Q: The target is the DNA-binding domain of a bacterial methylated-DNA-[protein]-cysteine S-methyltransferase family protein: MQPFTERVVAIIQSIPAGKVMTYGQIAAMAGSPRGARQVVRILHAMSGKYGLPWHRVVNAKGEIAIGNEGGELQRAFLQAEGVEAGAGGRIDLQLYQL

The starting binder is a nanobody: EVQLVESGGGLVQPGGSLRLSCAASGFTSSIDAMGWFRQAPGQEREFVALIIIKTGVTDYSDSAKGRFTISRDNAKNTVYLQMNSLKPEDTGVYFCAAYLSRSPGAFFFFFAYWGQGTQVTVSS

A model of the two together, with the target as the first chain:
């Protein structure tokens, strides 16, 4: 596993229940501030294998922007952890961002 | 062999009720969520309801709220959809789906497993 990928996986695994991080935040912490698309790819490739808490990752606007079935699933998992979406379906990053 | 088997569909008049069941079998890992989706002819499949298996937390589409209830029986690995006050626009094939956080080749944001569907027809 590439060192960047290992760092991204570890960062995502560390997000506690009740908190979120953004794709850009994870990319920056993993050492590549412009690597947000790569974080998305890592989530696609690695979430099933490692059981990653992918639902705790949102975009820079706090949006649950996974389309279709994934968006409903993400919202439900976050609600189960006490993270409520505000008006317009956005997660309040001031309140929930780690 | 992994299976999701829906039952309980049928023909009902407007205002009537149906209870759908979805029995899960053959899963070697815990199912983390189950849901119901429906598809009318010529339409895209749409979300109806889901339940987080471990916590019992539920979510519903706007069209289902107040009329449909998803519930679970964890001892039987079965979820139910109680559908009340049925309308012609509820007509379609209802699919059960399952999400597992640790499934081979699954995308993190998709229900990876789907049943064959059960037909619900609401007409006078």
């Amino acid at each position: 596993m590439q060192p960047f990928t290992e760092r991204v996986v570890a960062i995502i695994q560390s997000i506690p229940a009740g908190k979120v991080m953004t794709y850009g935040q994870i990319a920056a912490m993993a050492g590549s501030p412009r690597g947000a698309r790569q974080v998305v790819r890592i989530l696609h490739a690695m979430s099933g294998k490692y059981g990653l808490p992918w639902h705790r990752v949102v975009n820079a606007k706090g949006e649950i922007a996974i389309g279709n079935e994934g968006g409903e699933l993400q919202r439900a998992f976050l609600q189960a952890e006490g993270v409520e979406a505000g008006a317009g379906g956005r997660i309040d990053l001031q309140l929930y961002q780690l | 062999e992994v299976q999701l088997v829906e039952s309980g569909g049928g023909l009902v008049q407007p205002g009537g009720s149906l209870r759908l069941s979805c029995a899960a079998s053959g899963f070697t890992s815990s199912i983390d969520a189950m849901g119901w989706f429906r598809q009318a002819p010529g339409q895209e499949r749409e979300f109806v309801a889901l339940i987080i298996i471990k916590t019992g937390v539920t979510d519903y589409s706007d069209s289902a709220k107040g009329r449909f209830t998803i519930s679970r029986d964890n001892a039987k690995n079965t979820v139910y959809l109680q559908m009340n006050s049925l309308k012609p626009e509820d007509t379609g094939v209802y699919f059960c789906a399952a999400y597992l956080s640790r499934s081979p080749g699954a995308f993190f944001f998709f229900f990876a497993y789907w049943g064959q569907g059960t037909q619900v027809t609401v007409s006078s």

How does it sit?

A: Its CDR3 lies across the target from Leu43 to Phe77, around Trp54, while CDR2 covers the target helix from Glu72 to Ala80. Framework residues meet the target's Glu69 and Glu72. Numbering is sequential along each chain, not by an antibody scheme. Every structure and binding outcome here comes from computation, not experiment.

Q: What does Y99I do in CDR3?

A: Tyr99 hydrogen-bonds to the target's Trp54 and rests against Trp54, Leu73 and Phe77. The variant is a far poorer predicted binder, so the start remains the incumbent, the design to beat. No reliable pose emerges, perhaps because isoleucine supplies neither the ring nor the hydroxyl.

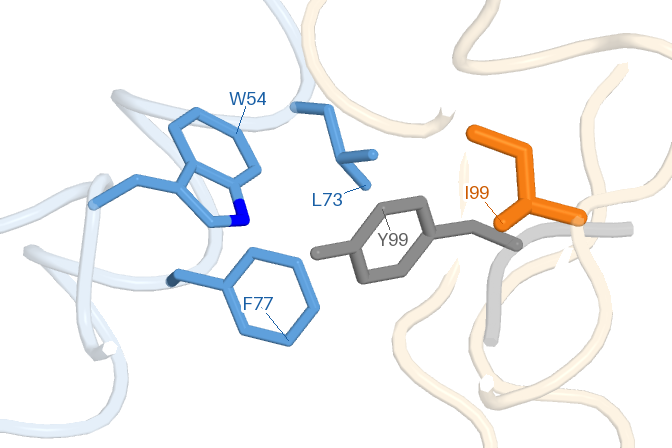
Y99I beside target Trp54, Leu73 and Phe77, with the old side chain gray, the new one orange and target residues blue. In every panel, a dashed line is a polar contact in that particular model; some don't hold up in repeat predictions, and the text doesn't count them.

Q: And R102S, in the same loop?

A: Arg102 hydrogen-bonds to the backbone of target Lys49 and leans on Tyr50. Predicted binding is about the same, and the incumbent stays. Serine makes no lasting contact and some packing shifts elsewhere, suggesting that the arginine's contacts are dispensable.

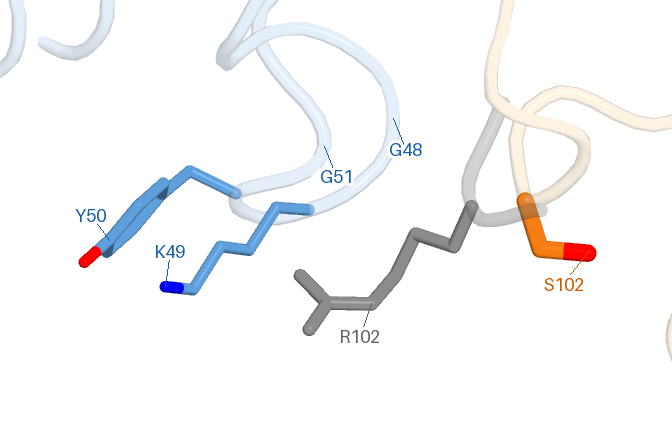
R102S with target Gly48, Lys49, Tyr50 and Gly51.

Q: How does Y99L fare?

A: It removes the tyrosine's contacts with target Trp54, Leu73 and Phe77, and gives a much poorer predicted binder that cannot be placed with confidence. With both leucine and isoleucine falling short, hydrophobicity alone seems insufficient here.

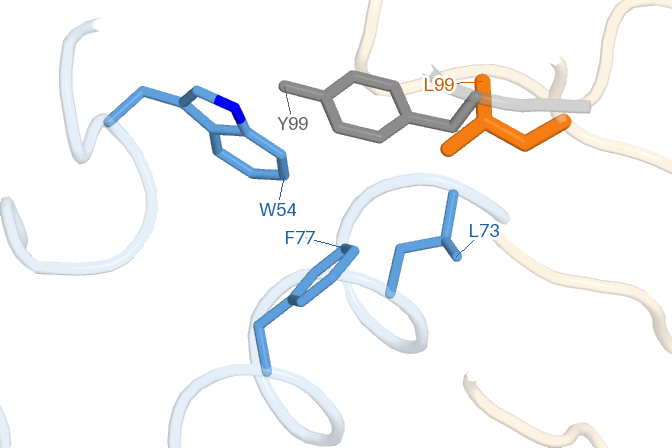
Y99L with target Trp54, Leu73 and Phe77.

Q: What about L50D in CDR2?

A: Leu50 sits against target Glu72 and Ala76. Aspartate makes a far poorer predicted binder, with no dependable pose. It probably costs nonpolar packing while bringing a negative charge close to that glutamate.

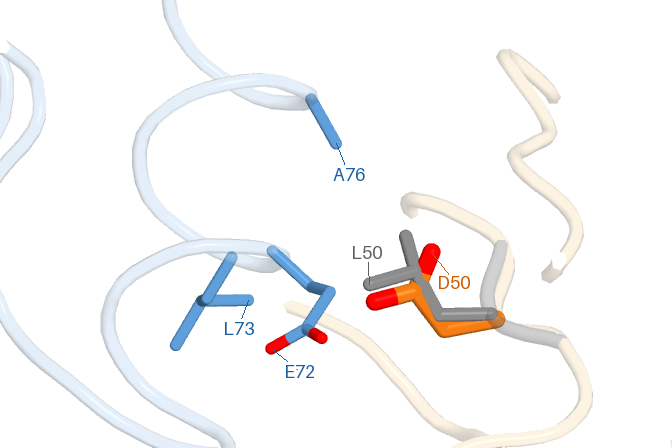
L50D, laid onto the earlier design's pose, with target Glu72, Leu73 and Ala76.

Q: What comes of S103T in CDR3?

A: Ser103 only grazes target Gly48. The variant is a comparable predicted binder and is not kept. Threonine grazes the same glycine, so its extra methyl apparently finds little to do.

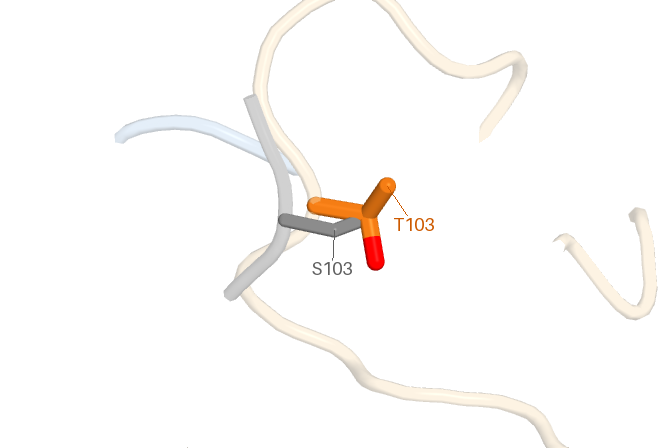
S103T, with no target residue close enough to draw.

Q: And R102V?

A: This gives up the arginine's contacts with target Lys49 and Tyr50. Predicted binding holds level, leaving the incumbent in place. Valine brushes target Gly48, Lys49 and Gly51, while binder Ser103 gains a backbone-to-backbone hydrogen bond with Gly48, which may offset any loss.

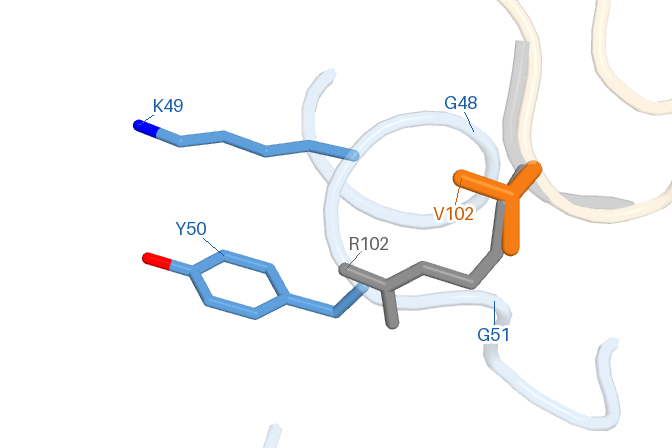
R102V with target Gly48, Lys49, Tyr50 and Gly51.

Q: What happens with F109G in CDR3?

A: Phe109 packs against target His44, Trp54 and Ile66. The variant is a better predicted binder and becomes the incumbent. Glycine only skims target Trp54, Glu69, Gly70 and Leu73, and binder Asp59 now lies near the like-charged target Glu72. These contacts don't explain the gain, though glycine's flexibility may let the loop settle more comfortably.

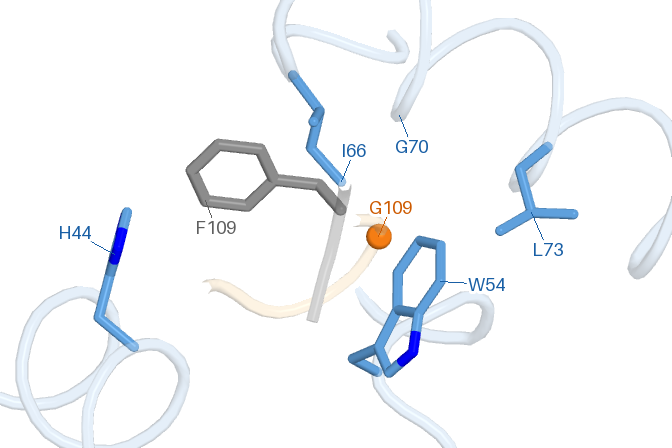
F109G with target His44, Trp54, Ile66, Gly70 and Leu73.

Q: On that background, what does S101R do?

A: Ser101, in CDR3, lightly touches target Ser47, Gly48 and Gly51. Arginine gives a better predicted binder and is carried forward with Gly109. It lies against target Gly51 and hydrogen-bonds to His55 and the Leu52 backbone. Its long side chain, tipped with hydrogen-bond donors, seems to reach partners that serine cannot.

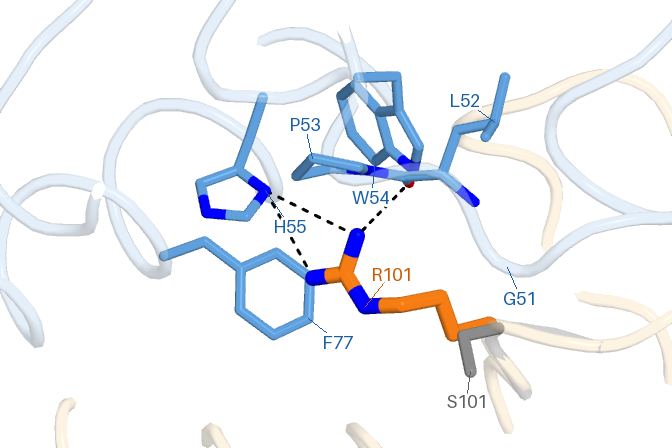
S101R with target Gly51 through His55 and Phe77.

Q: What if R101L follows?

A: That trades away the arginine's contacts with target Gly51, Leu52 and His55. The result is a poorer predicted binder, so Arg101 stays. Leucine makes only glancing contacts, and neighbouring packing rearranges. Its side chain cannot hydrogen-bond, which likely accounts for the decline.

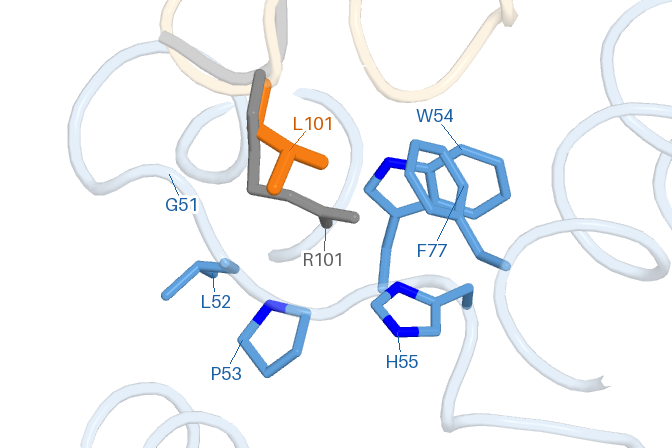
R101L with target Gly51 through His55 and Phe77.

Q: How about F108G in CDR3?

A: In the incumbent, Phe108 rests on target Leu43, His44, Trp54 and Ile66. This trial yields a better predicted binder, and Gly108 joins Gly109 and Arg101. Glycine scarcely reaches target Ile66 and Gly70, but binder Phe107 gains packing against target Leu43 and Trp54. Removing one ring plausibly lets its neighbour occupy that hydrophobic patch.

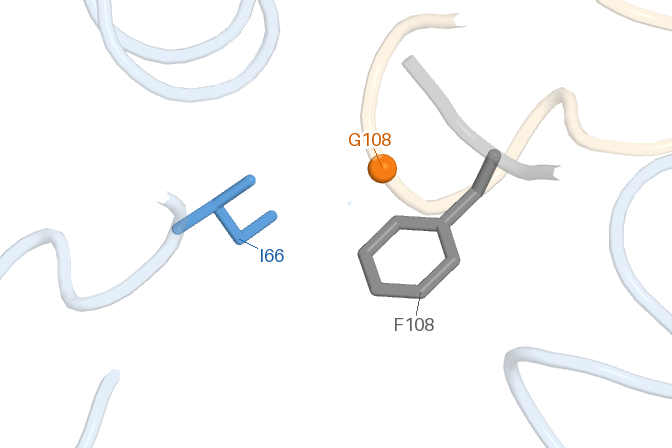
F108G, with the old binder laid onto the new pose, beside target Ile66.

Q: What does V57Q do in CDR2?

A: Val57 contacts target Ala76, Gln79 and Ala80. Predicted binding is essentially unchanged, and valine stays. Glutamine keeps those contacts and adds a hydrogen bond to Gln79, which may merely replace bonds to water.

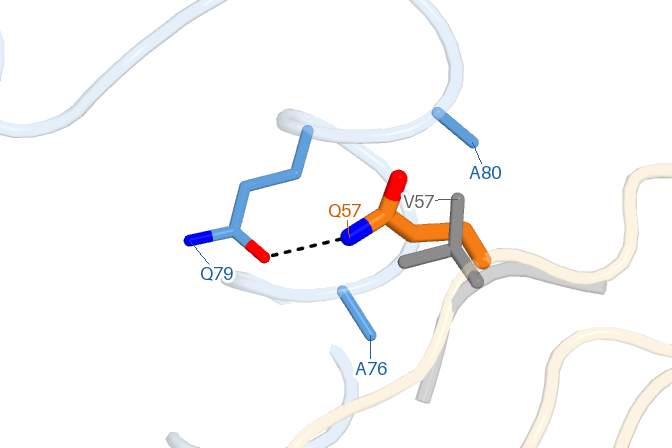
V57Q with target Ala76, Gln79 and Ala80.

Q: And F111I in CDR3?

A: Phe111 lies against target Leu73. The isoleucine variant is a far poorer predicted binder and has no trustworthy pose. The ring may support the loop's shape as well as touching the target, a role that a smaller, branched side chain might not fill.

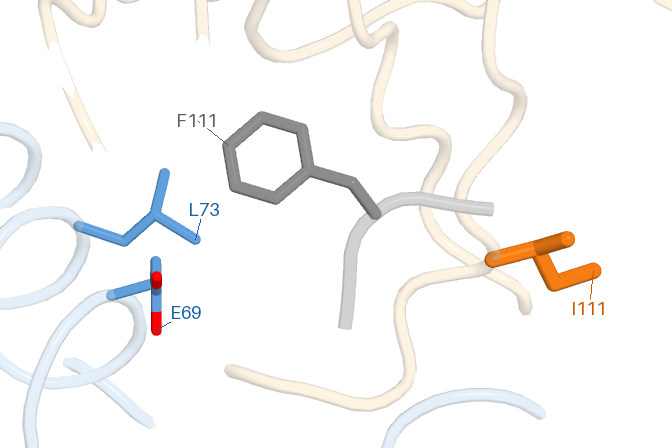
F111I, laid onto the earlier design's pose, with target Glu69 and Leu73.

Q: How does I52V fare in CDR2?

A: Ile52 packs against target Ala76 and Phe77. Valine makes a similar predicted binder and is not adopted. It keeps both contacts, and binder Ala33 now meets Phe77 too, so the missing carbon appears to matter little.

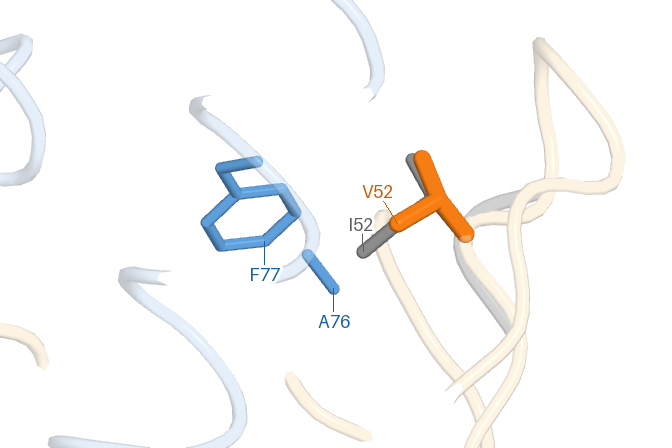
I52V with target Ala76 and Phe77.

Q: What about R101T?

A: Arg101 now rests on target Phe77 while hydrogen-bonding to His55 and the Leu52 backbone. With threonine, the design is a poorer predicted binder. The short side chain only brushes target Ser47, Gly48 and Gly51, suggesting that polarity without reach is not enough.

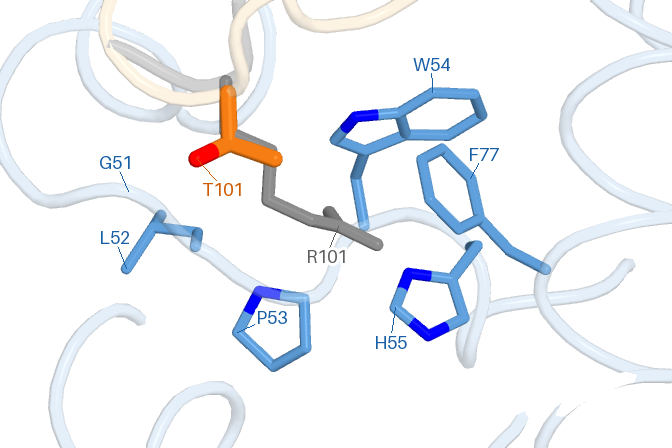
R101T with target Gly51 through His55 and Phe77.

Q: What does D32Y do in CDR1?

A: Asp32 makes marginal contact with target Phe77 in the incumbent. The substitution produces a much poorer predicted binder. Tyrosine does pack against Phe77, but binder Arg101 loses its own contact there, and binder Arg102 shifts its packing from target Gly51 to Tyr50. The ring may crowd CDR3, although the contacts hardly explain so large a drop.

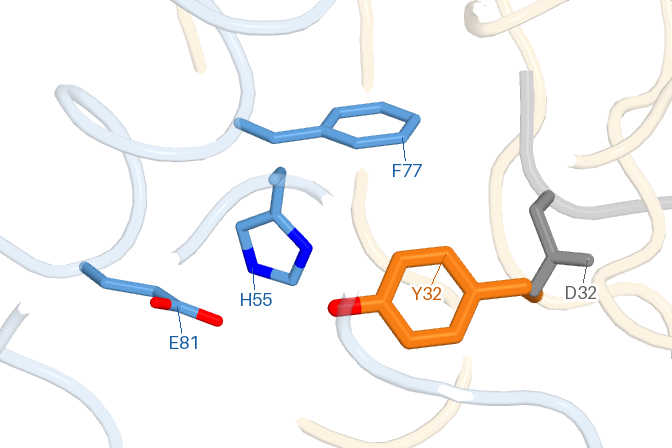
D32Y with target His55, Phe77 and Glu81.

Q: And R102F in CDR3?

A: Arg102 here hydrogen-bonds to the backbones of target Lys49 and Tyr50 and rests on Gly51. The variant is neither a better nor a poorer predicted binder, so the incumbent stands. Phenylalanine lies against Tyr50 and Gly51. Given the serine and valine trials, this position appears broadly tolerant.

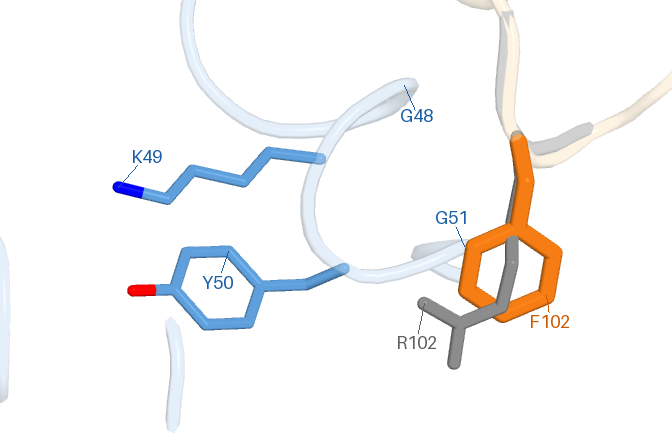
R102F with target Gly48, Lys49, Tyr50 and Gly51.

Q: Which design is best overall?

A: The one carrying S101R, F108G and F109G, a far better predicted binder than the start, with a confidently modelled interface: EVQLVESGGGLVQPGGSLRLSCAASGFTSSIDAMGWFRQAPGQEREFVALIIIKTGVTDYSDSAKGRFTISRDNAKNTVYLQMNSLKPEDTGVYFCAAYLRRSPGAFGGFFAYWGQGTQVTVSS

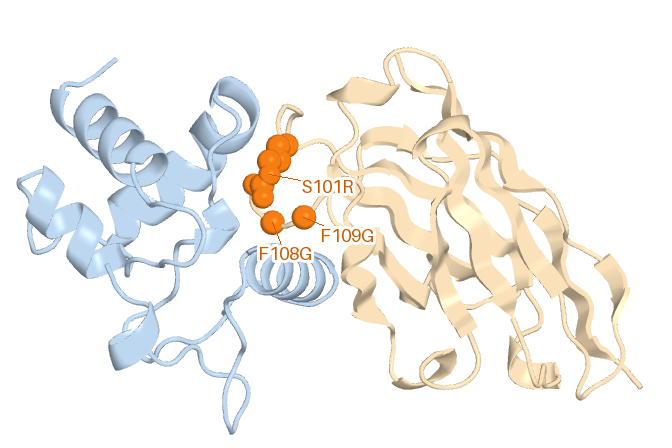
The whole final complex, with the target pale blue, the binder pale orange and side chains that differ from the start as orange spheres.

Q: What does this target want from a binder?

A: The predictions favor aromatic rings on its hydrophobic surface: binder Tyr99 against target Trp54, Leu73 and Phe77, and binder Phe111 against Leu73. They also favor a long hydrogen-bond donor, arginine, at binder position 101, reaching target His55 and the Leu52 backbone. More rings are not always preferable, since glycines at binder positions 108 and 109 do better, leaving Phe107 to cover target Leu43, His44, Trp54 and Ile66.

In CDR2, the modelled interface uses nonpolar Leu50 and either isoleucine or valine at 52 against the target helix. Binder Asp59 forms a salt bridge with target Arg75, though no substitution tests it or Phe107. Binder positions 57, 102 and 103 tolerate the changes tried. The predictions argue against aliphatic replacements for the rings at 99 and 111, aspartate at 50, tyrosine at 32, and short or nonpolar side chains at 101.